# Nanobody side chains at the Phe-containing patch of endoribonuclease YbeY

A phenylalanine in a helix of the bacterial endoribonuclease YbeY is the most distinctive residue of the site examined here, and several side chains of the starting nanobody gather around it. All structures and effects on binding described below come from computation, with no experimental measurement.

Target sequence: MSLFINVSGYKLVENKNITLILDSYLPNNLSTNKVSFDIVFVSKAKIQEMNKKYLNKDSATDVLSFALDQDFQTSSNLDQTINLGDVFICREMAKAKEHEINFLIVHGFLHLIGLDHSSLRQSQKWDKIEKKILTDLVIN

Starting nanobody (116 residues): EVQLVESGGGLVQAGGSLRLFCAASGFTLFFGASAWLRQAPGKRREWVALISAVMRIRYADSVKDRFTISRDNAKNTVSLQMNSLKPEDTAIYFCARRRGIRSTLWGQGTQVTVSS

The predicted pose of the binder on its target:
């Protein structure tokens, strides 16, 4: 198991299985590295500011993600930890949207590993993988 | 045309400091992740500092507390302040910038040589 998830801004009640399950969905080219990403809990005001500044959307949202490029790091080779990037979560907005925190973690993770849901075909692939991961989290 | 150009390398005594600059033209650094990497003679390339689009920063353990990455959005540059330099910091230093999901733009590199 090579995945590590760093959490800040709130003490997450850990589902001990989420790291193990997400580790099994890492792309194959990362399977021999230590891999990490950060979950950062932020206020509604902060995530709205970020959404406006970086995505040009003047609204609050429950999750934003900002990937670090895997090519920097896989081209670097080998013993170094691969940093996927950051998932920012707003708990107030998650509650308002009736989204579970684990759903948002999975959603952010899929963005960090390079999946997208902007086209119909990409959305169908995204939905299949997302549903599979979320099912695994419930069963395990 | 889009490009990254590194500058600021050179020869320095151990314990000294250098500041590297990476200038972007044809696109803005603001919206993407950037990195400094290095490659020493006979070794594989390694990342030394990563900065996300939202200015979150990570350092390799070997340079933590000695190197500082920063981004100047007005000048469209990423810089690397290197303090307390050691001979093992000798390498070609590259800046890199995420262009897309699996696409990276690289600079040509700048040589840093640290003498004992």
């Amino acid at each position: 198991m090579s995945l590590f998830i760093n959490v800040s801004g709130y003490k997450l009640v850990e589902n001990k299985n989420i790291t193990l399950i997400l580790d099994s969905y890492l792309p194959n080219n990362l399977s021999t590295n230590k891999v990490s990403f950060d979950i950062v809990f932020v206020s509604k005001a902060k995530i709205q500011e970020m959404n406006k500044k970086y995505l040009n959307k003047d609204s609050a949202t429950d999750v934003l993600s900002f990937a670090l490029d895997q090519d920097f790091q896989t081209s670097s080779n080998l013993d170094q930890t691969i940093n996927l990037g950051d998932v920012f979560i707003c708990r107030e907005m998650a509650k308002a949207k009736e989204h579970e925190i684990n759903f948002l973690i999975v959603h952010g993770f899929l963005h960090l590993i390079g999946l997208d849901h902007s086209s119909l075909r990409q959305s169908q692939k995204w939905d299949k993988i997302e549903k599979k991961i979320l099912t695994d989290l419930v069963i395990n | 045309e889009v490009q990254l150009v590194e500058s600021g390398g050179g020869l320095v005594q151990a314990g000294g400091s250098l500041r590297l600059f990476c200038a972007a033209s044809g696109f803005t650094l603001f919206f993407g992740a950037s990195a400094w990497l290095r490659q020493a003679p006979g070794k594989r390339r390694e990342w030394v500092a990563l900065i996300s689009a939202v200015m979150r920063i990570r350092y390799a353990d070997s340079v933590k507390d000695r190197f500082t990455i920063s981004r100047d959005n007005a000048k469209n540059t990423v810089s690397l302040q290197m303090n307390s330099l050691k001979p093992e910091d000798t390498a070609i230093y590259f800046c890199a910038r995420r262009r897309g999901i699996r696409s990276t733009l690289w600079g040509q590199g700048t040589q840093v040589t640290v003498s004992s």

Residues are numbered sequentially along each chain, not by an antibody scheme. On the target, Phe72 lies near Leu68, Asp69 and Asp71. The site also includes the strand aspartates Asp38 and Asp86, and a largely nonpolar group made of Met50, Tyr54, Phe66 and Phe88. Each variant is built on the best design so far and compared with it.

## 1. A33D

Binder Ala33, in CDR1, rests against target Leu68. With aspartate in its place, the modelled interface improves, and the change is kept.

Asp33 retains Leu68, reaches target Asp69 and hydrogen-bonds to its backbone. This bond, which alanine's methyl group cannot form, probably outweighs the hydrogen bonds lost from binder Arg58 to target Asn83 and from binder Thr104 to Asp69.

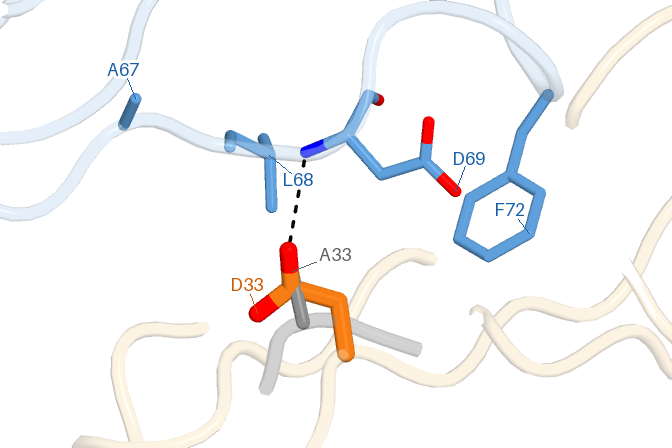
A33D is shown with the old side chain in gray, the new one in orange, and target Ala67, Leu68, Asp69 and Phe72 in blue. Dashes in these pictures mark polar contacts in a single prediction; the discussion ignores those that don't recur across predictions.

## 2. L50W

In CDR2, Leu50 contacts target Phe72 and Gln73. Predicted affinity is far lower with tryptophan, and the modelling finds no reliable binding arrangement. The rigid indole is probably too bulky for this space, so leucine stays.

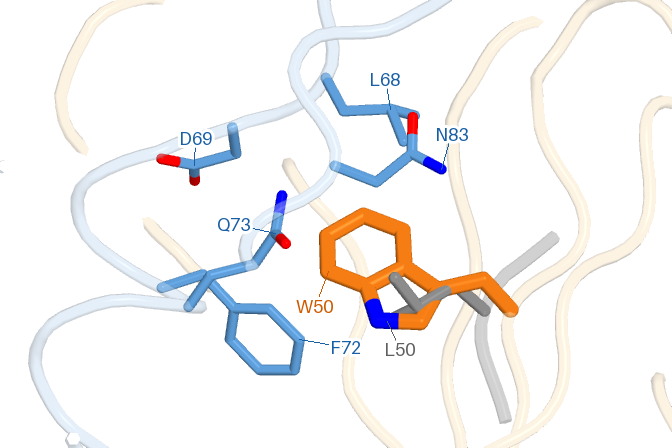
L50W is shown with target Leu68, Phe72, Gln73 and Asn83.

## 3. A35M/A96Y/R102K/T104M

Binder Ala35 (CDR1), Ala96 and Thr104 (both CDR3) all touch target Phe72, while Arg102 has no lasting partner. The combination is computed to be unfavorable and is dropped.

Met35 now meets target Asp69 instead of Phe72, Met104 only grazes Asp71, and Lys102 stays free. Tyr96 keeps Phe72 and hydrogen-bonds to Asp69. Enlarging several neighbors at once may crowd the phenylalanine, but no single change can be blamed.

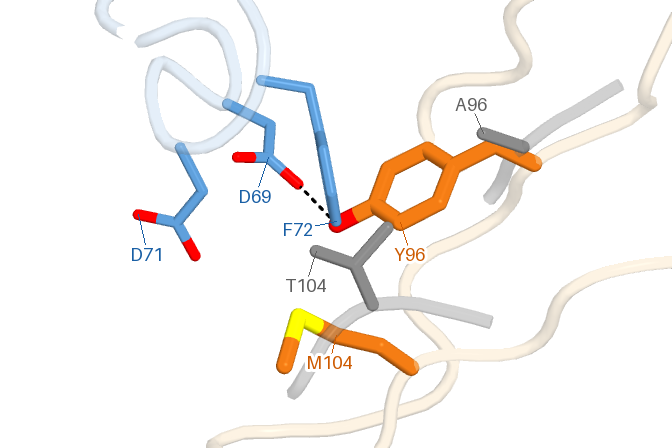
A96Y and T104M are shown with target Asp69, Asp71 and Phe72.

## 4. D33M

Binder Asp33 lies against target Leu68 and Asp69 and bonds to the latter's backbone. Methionine here is expected to reduce affinity, so aspartate remains.

Met33 touches both residues and also Phe72, but the hydrogen bond is gone. The added nonpolar contact apparently does not make up for it.

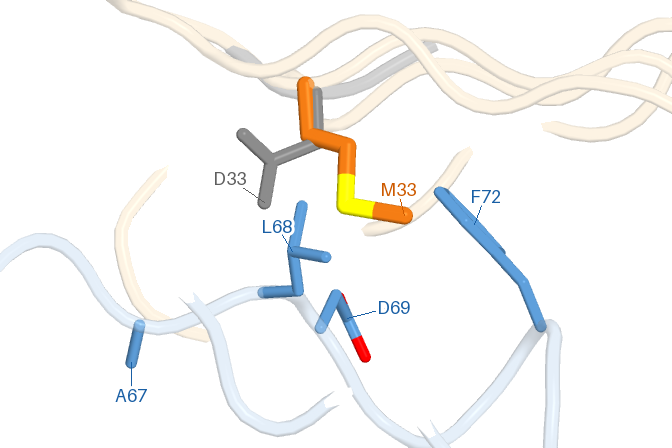
D33M is shown with target Ala67, Leu68, Asp69 and Phe72.

## 5. A53P/M55E

The CDR2 residues Ala53 and Met55 only brush target Tyr54. The modelled interface deteriorates sharply, leaving no dependable placement of the binder, and the pair is discarded.

Such light contacts do not explain so large a loss. Proline may distort the loop that carries binder Val54 and Arg56, although its effect is not separated from that of the glutamate.

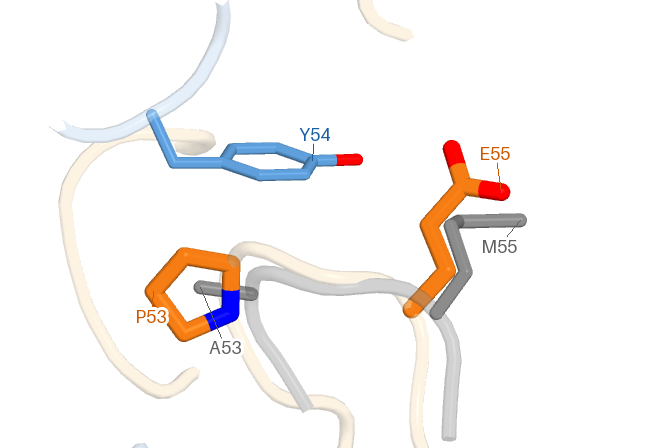
A53P and M55E are shown with target Tyr54.

## 6. D33F/R56N

Binder Asp33 supplies the bond to the target's Asp69 backbone. Arg56, in CDR2, forms salt bridges with target Asp38 and Asp86 and lies against Phe88. Predicted affinity is much lower for this variant, which yields no trustworthy complex and is set aside.

Phenylalanine cannot make the hydrogen bond, and the short, neutral asparagine cannot make salt bridges. Either loss could contribute.

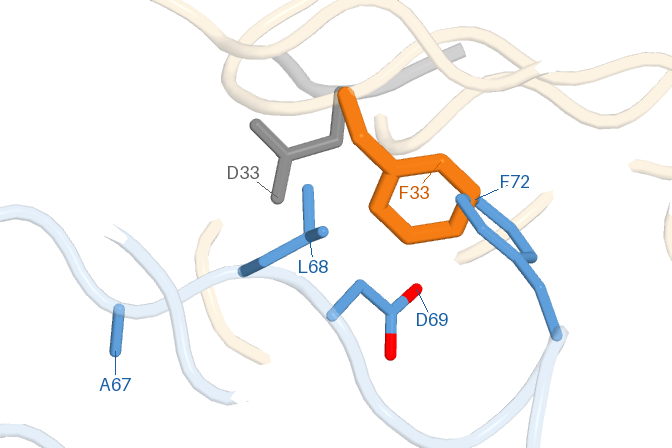
D33F is shown with target Leu68, Asp69 and Phe72, with the variant laid onto the earlier design's pose.

## 7. A53I/M55D

Binder Ala53 and Met55 again start from marginal contact with target Tyr54. This pair is computed to be favorable, and both changes are carried forward.

Ile53 lightly touches target Tyr54 and Phe66, while Asp55 makes no persistent contact. Elsewhere, binder Val54 gains target Met50, Asp33 gains Phe72, and Thr104 regains its hydrogen bond to Asp69. The benefit may come from a better-seated CDR2. An acidic residue at 55 is evidently acceptable, which points to proline as the likelier problem in variant 5.

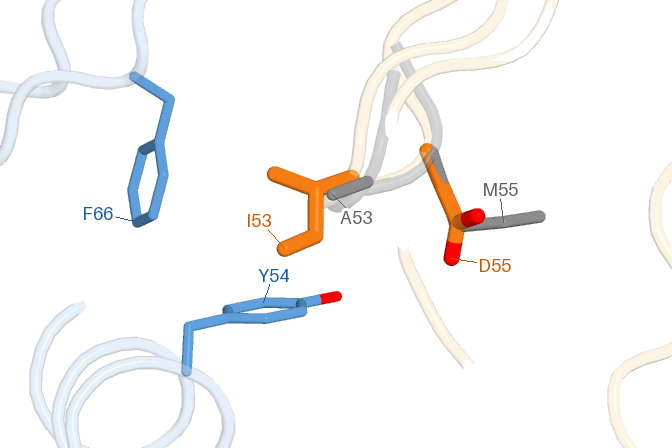
A53I and M55D are shown with target Tyr54 and Phe66.

## 8. D33E/V54F/R58Y/S103P

Binder Asp33 contacts target Leu68, Asp69 and Phe72, and Val54 sits among target Met50, Tyr54, Phe66 and Phe88. Arg58, in CDR2, forms salt bridges with target Asp38 and Asp86 and bonds to the Gly85 backbone. Ser103, in CDR3, has no stable contact. Together the changes are expected to reduce affinity greatly, and none is kept.

No credible bound structure emerges. Tyrosine removes a positive charge facing the aspartates, and phenylalanine may overfill the valine's space, but their individual effects are unresolved.

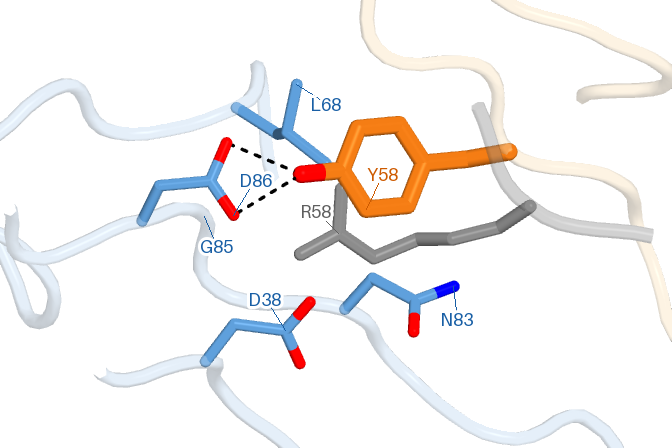
R58Y is shown with target Asp38, Asn83, Gly85 and Asp86.

## 9. F31T/S34L/R56E/A96G

In CDR1, Phe31 has no steady partner and Ser34 skims target Phe72. Binder Ala96 touches that ring, and Arg56 pairs with target Asp38 and Asp86. The set is computed to be highly unfavorable, with no well-defined complex, and is rejected.

Placing glutamate opposite the aspartates should turn attraction into repulsion. This is a plausible cause, though the other changes may share in the loss.

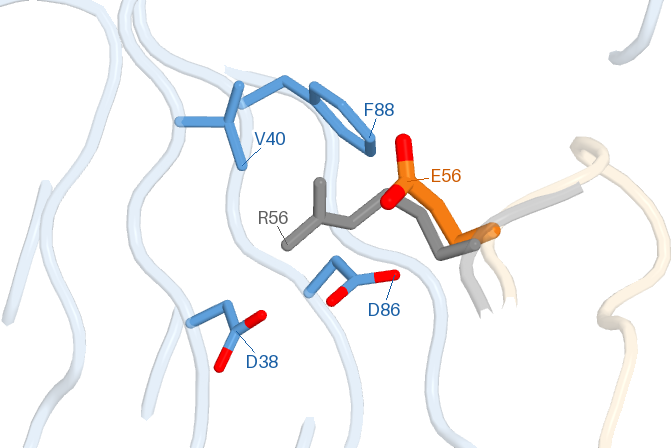
R56E is shown with target Asp38, Val40, Asp86 and Phe88.

## 10. D33E/T104P

Binder Asp33 and Thr104 each hydrogen-bond to target Asp69 and touch Phe72. The modelled interface deteriorates markedly, so both original residues stay.

Glu33 preserves the backbone bond, but the longer side chain brings its negative charge close to that of Asp69. Pro104 keeps Phe72 and loses the hydrogen bond. Repulsion and the missing hydroxyl may both matter.

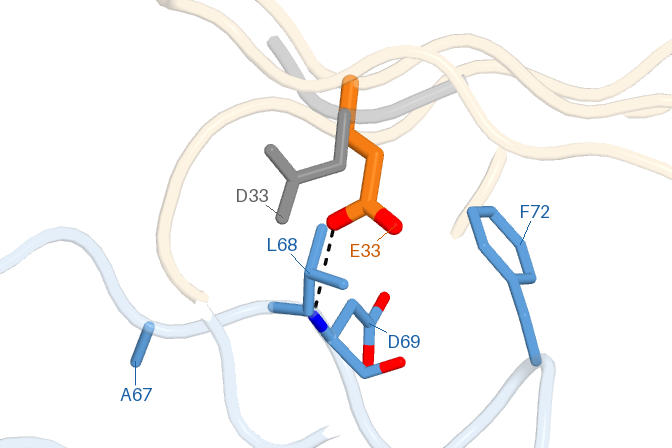
D33E is shown with target Ala67, Leu68, Asp69 and Phe72.

## 11. R98K/R99P

In CDR3, Arg98 forms a salt bridge with target Asp69, whereas Arg99 has no consistent contact. Predicted affinity is higher, and this variant becomes the best design so far.

Lys98 pairs with both Asp69 and Asp71, although binder Thr104 loses its bond to Asp69. Pro99 does not engage the target but may stiffen the loop. Either the broader charge pairing or the loop's shape could account for the gain.

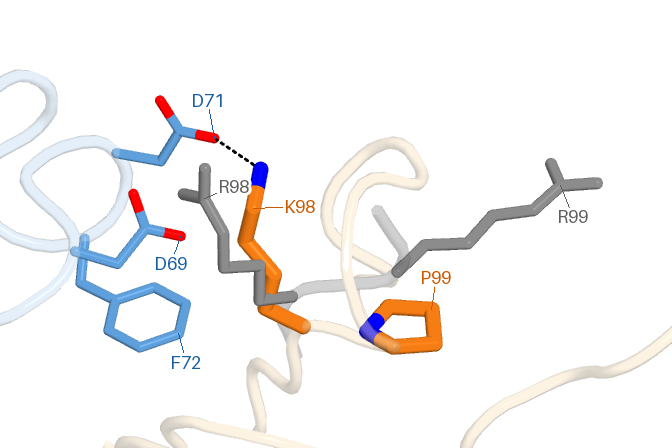
R98K and R99P are shown with target Asp69, Asp71 and Phe72.

## 12. L50M/S103P

Binder Leu50 meets target Phe72 and Gln73, and Ser103 has no regular partner. Predicted affinity is about the same, and the variant is not adopted.

Met50 extends to target Leu68 and Asn83, Pro103 remains unengaged, and binder Lys98 loses its salt bridge to Asp69. The flexible methionine seems to fit where tryptophan does not, without a net gain in this pairing.

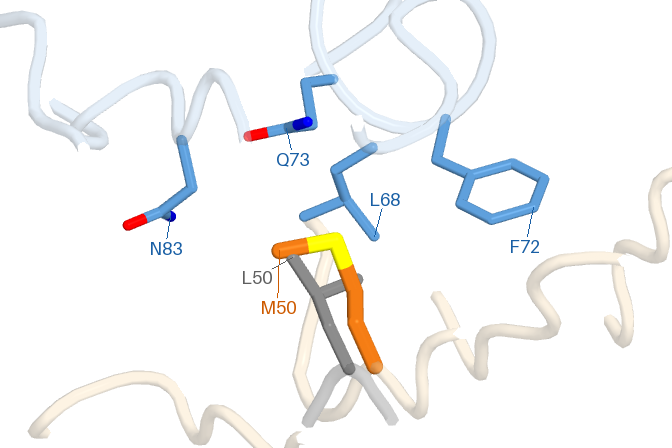
L50M is shown with target Leu68, Phe72, Gln73 and Asn83.

## 13. L50M/A96M

Binder Leu50 and Ala96 both border target Phe72, with the leucine also touching Gln73. The modelled interface is essentially as good as before, and the best design so far stands.

The methionines keep those contacts. Binder Trp47 and Trp106 gain Phe72, while Asp33 and Thr104 lose it, and Thr104 also loses a hydrogen bond to target Asp71. Packing around the ring appears to be redistributed without being strengthened.

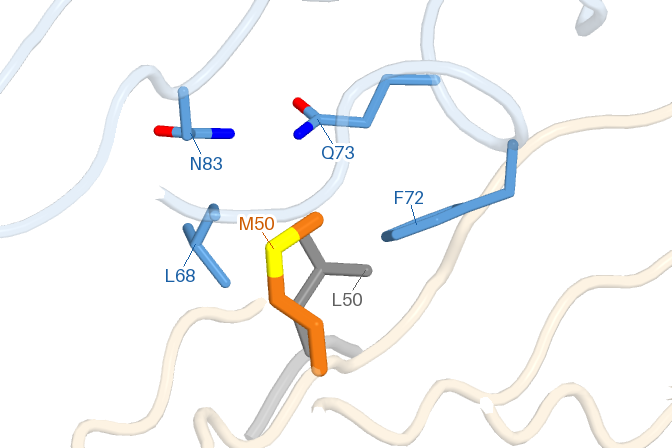
L50M is drawn among target Leu68, Phe72, Gln73 and Asn83.

## 14. F30S/L50M/G100R/I101G

Binder Leu50 touches target Phe72 and Gln73, while Phe30 (CDR1), Gly100 and Ile101 (both CDR3) now have no lasting contacts. This combination is expected to enhance affinity and is retained in full.

Met50 adds target Leu68 and Asn83, Arg100 grazes target Tyr54, and Ser30 and Gly101 stay free. Binder Thr104 settles against Asp71, while Lys98 loses its salt bridge to Asp69. Because L50M gives no net gain in variants 12 and 13, the other changes probably contribute, though the contacts do not show how.

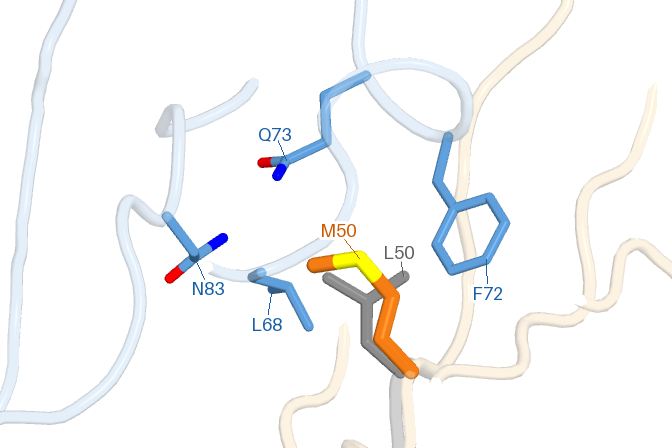
L50M appears alongside target Leu68, Phe72, Gln73 and Asn83.

## 15. D33Y/S34V

Binder Asp33 holds the target's Asp69 backbone and touches Leu68 and Phe72, while Ser34 just reaches Phe72. Predicted affinity is far lower, and neither change is kept.

Tyr33 retains Leu68 and Phe72 but gives up Asp69, bonding to the Phe66 backbone instead. Val34 makes no stable contact, and binder Met50, Arg58 and Thr104 each lose some packing. The large ring may unseat the binder, although a role for valine cannot be excluded.

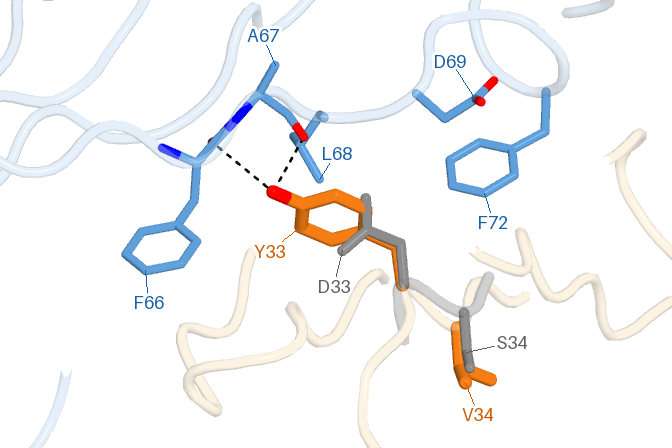
D33Y and S34V are shown with target Phe66, Leu68, Asp69 and Phe72.

## The best design and what the target favors

Variant 14 is the best overall, carrying F30S/A33D/L50M/A53I/M55D/R98K/R99P/G100R/I101G. Its predicted affinity is much higher than that of the starting design, and its interface is modelled with confidence.

Final sequence: EVQLVESGGGLVQAGGSLRLFCAASGFTLSFGDSAWLRQAPGKRREWVAMISIVDRIRYADSVKDRFTISRDNAKNTVSLQMNSLKPEDTAIYFCARKPRGRSTLWGQGTQVTVSS

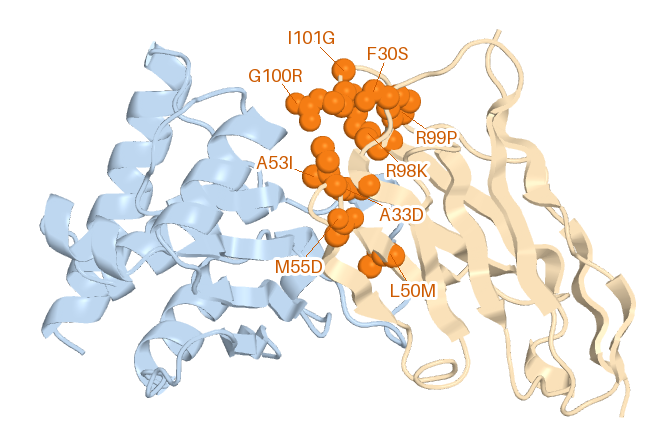
The final complex is shown with the target in pale blue, the binder in pale orange, and side chains that differ from the start as orange spheres.

The predictions favor small or flexible side chains around target Phe72: binder Ala35, Leu37, Ala96, Thr104, and methionine or leucine at 50. Binder Val54 and Ile53 serve the nonpolar group around target Tyr54, and framework Trp47 covers target Gln73 and Gln80.

Aspartate is the preferred residue among those tried at binder position 33, probably because it reaches the Asp69 backbone without bringing the charges too close. Lys98 and the hydroxyl of Thr104 complement the target's acidic Asp69 and Asp71. Binder Arg56 and Arg58 pair with target Asp38 and Asp86, and every variant replacing either is computed to be far worse, although always alongside other changes.

The predictions argue against tryptophan at 50 and longer or aromatic residues at 33. With less certainty, they also disfavor losing either arginine, proline at 53 or 104, and enlarging positions 35, 96 and 104 together.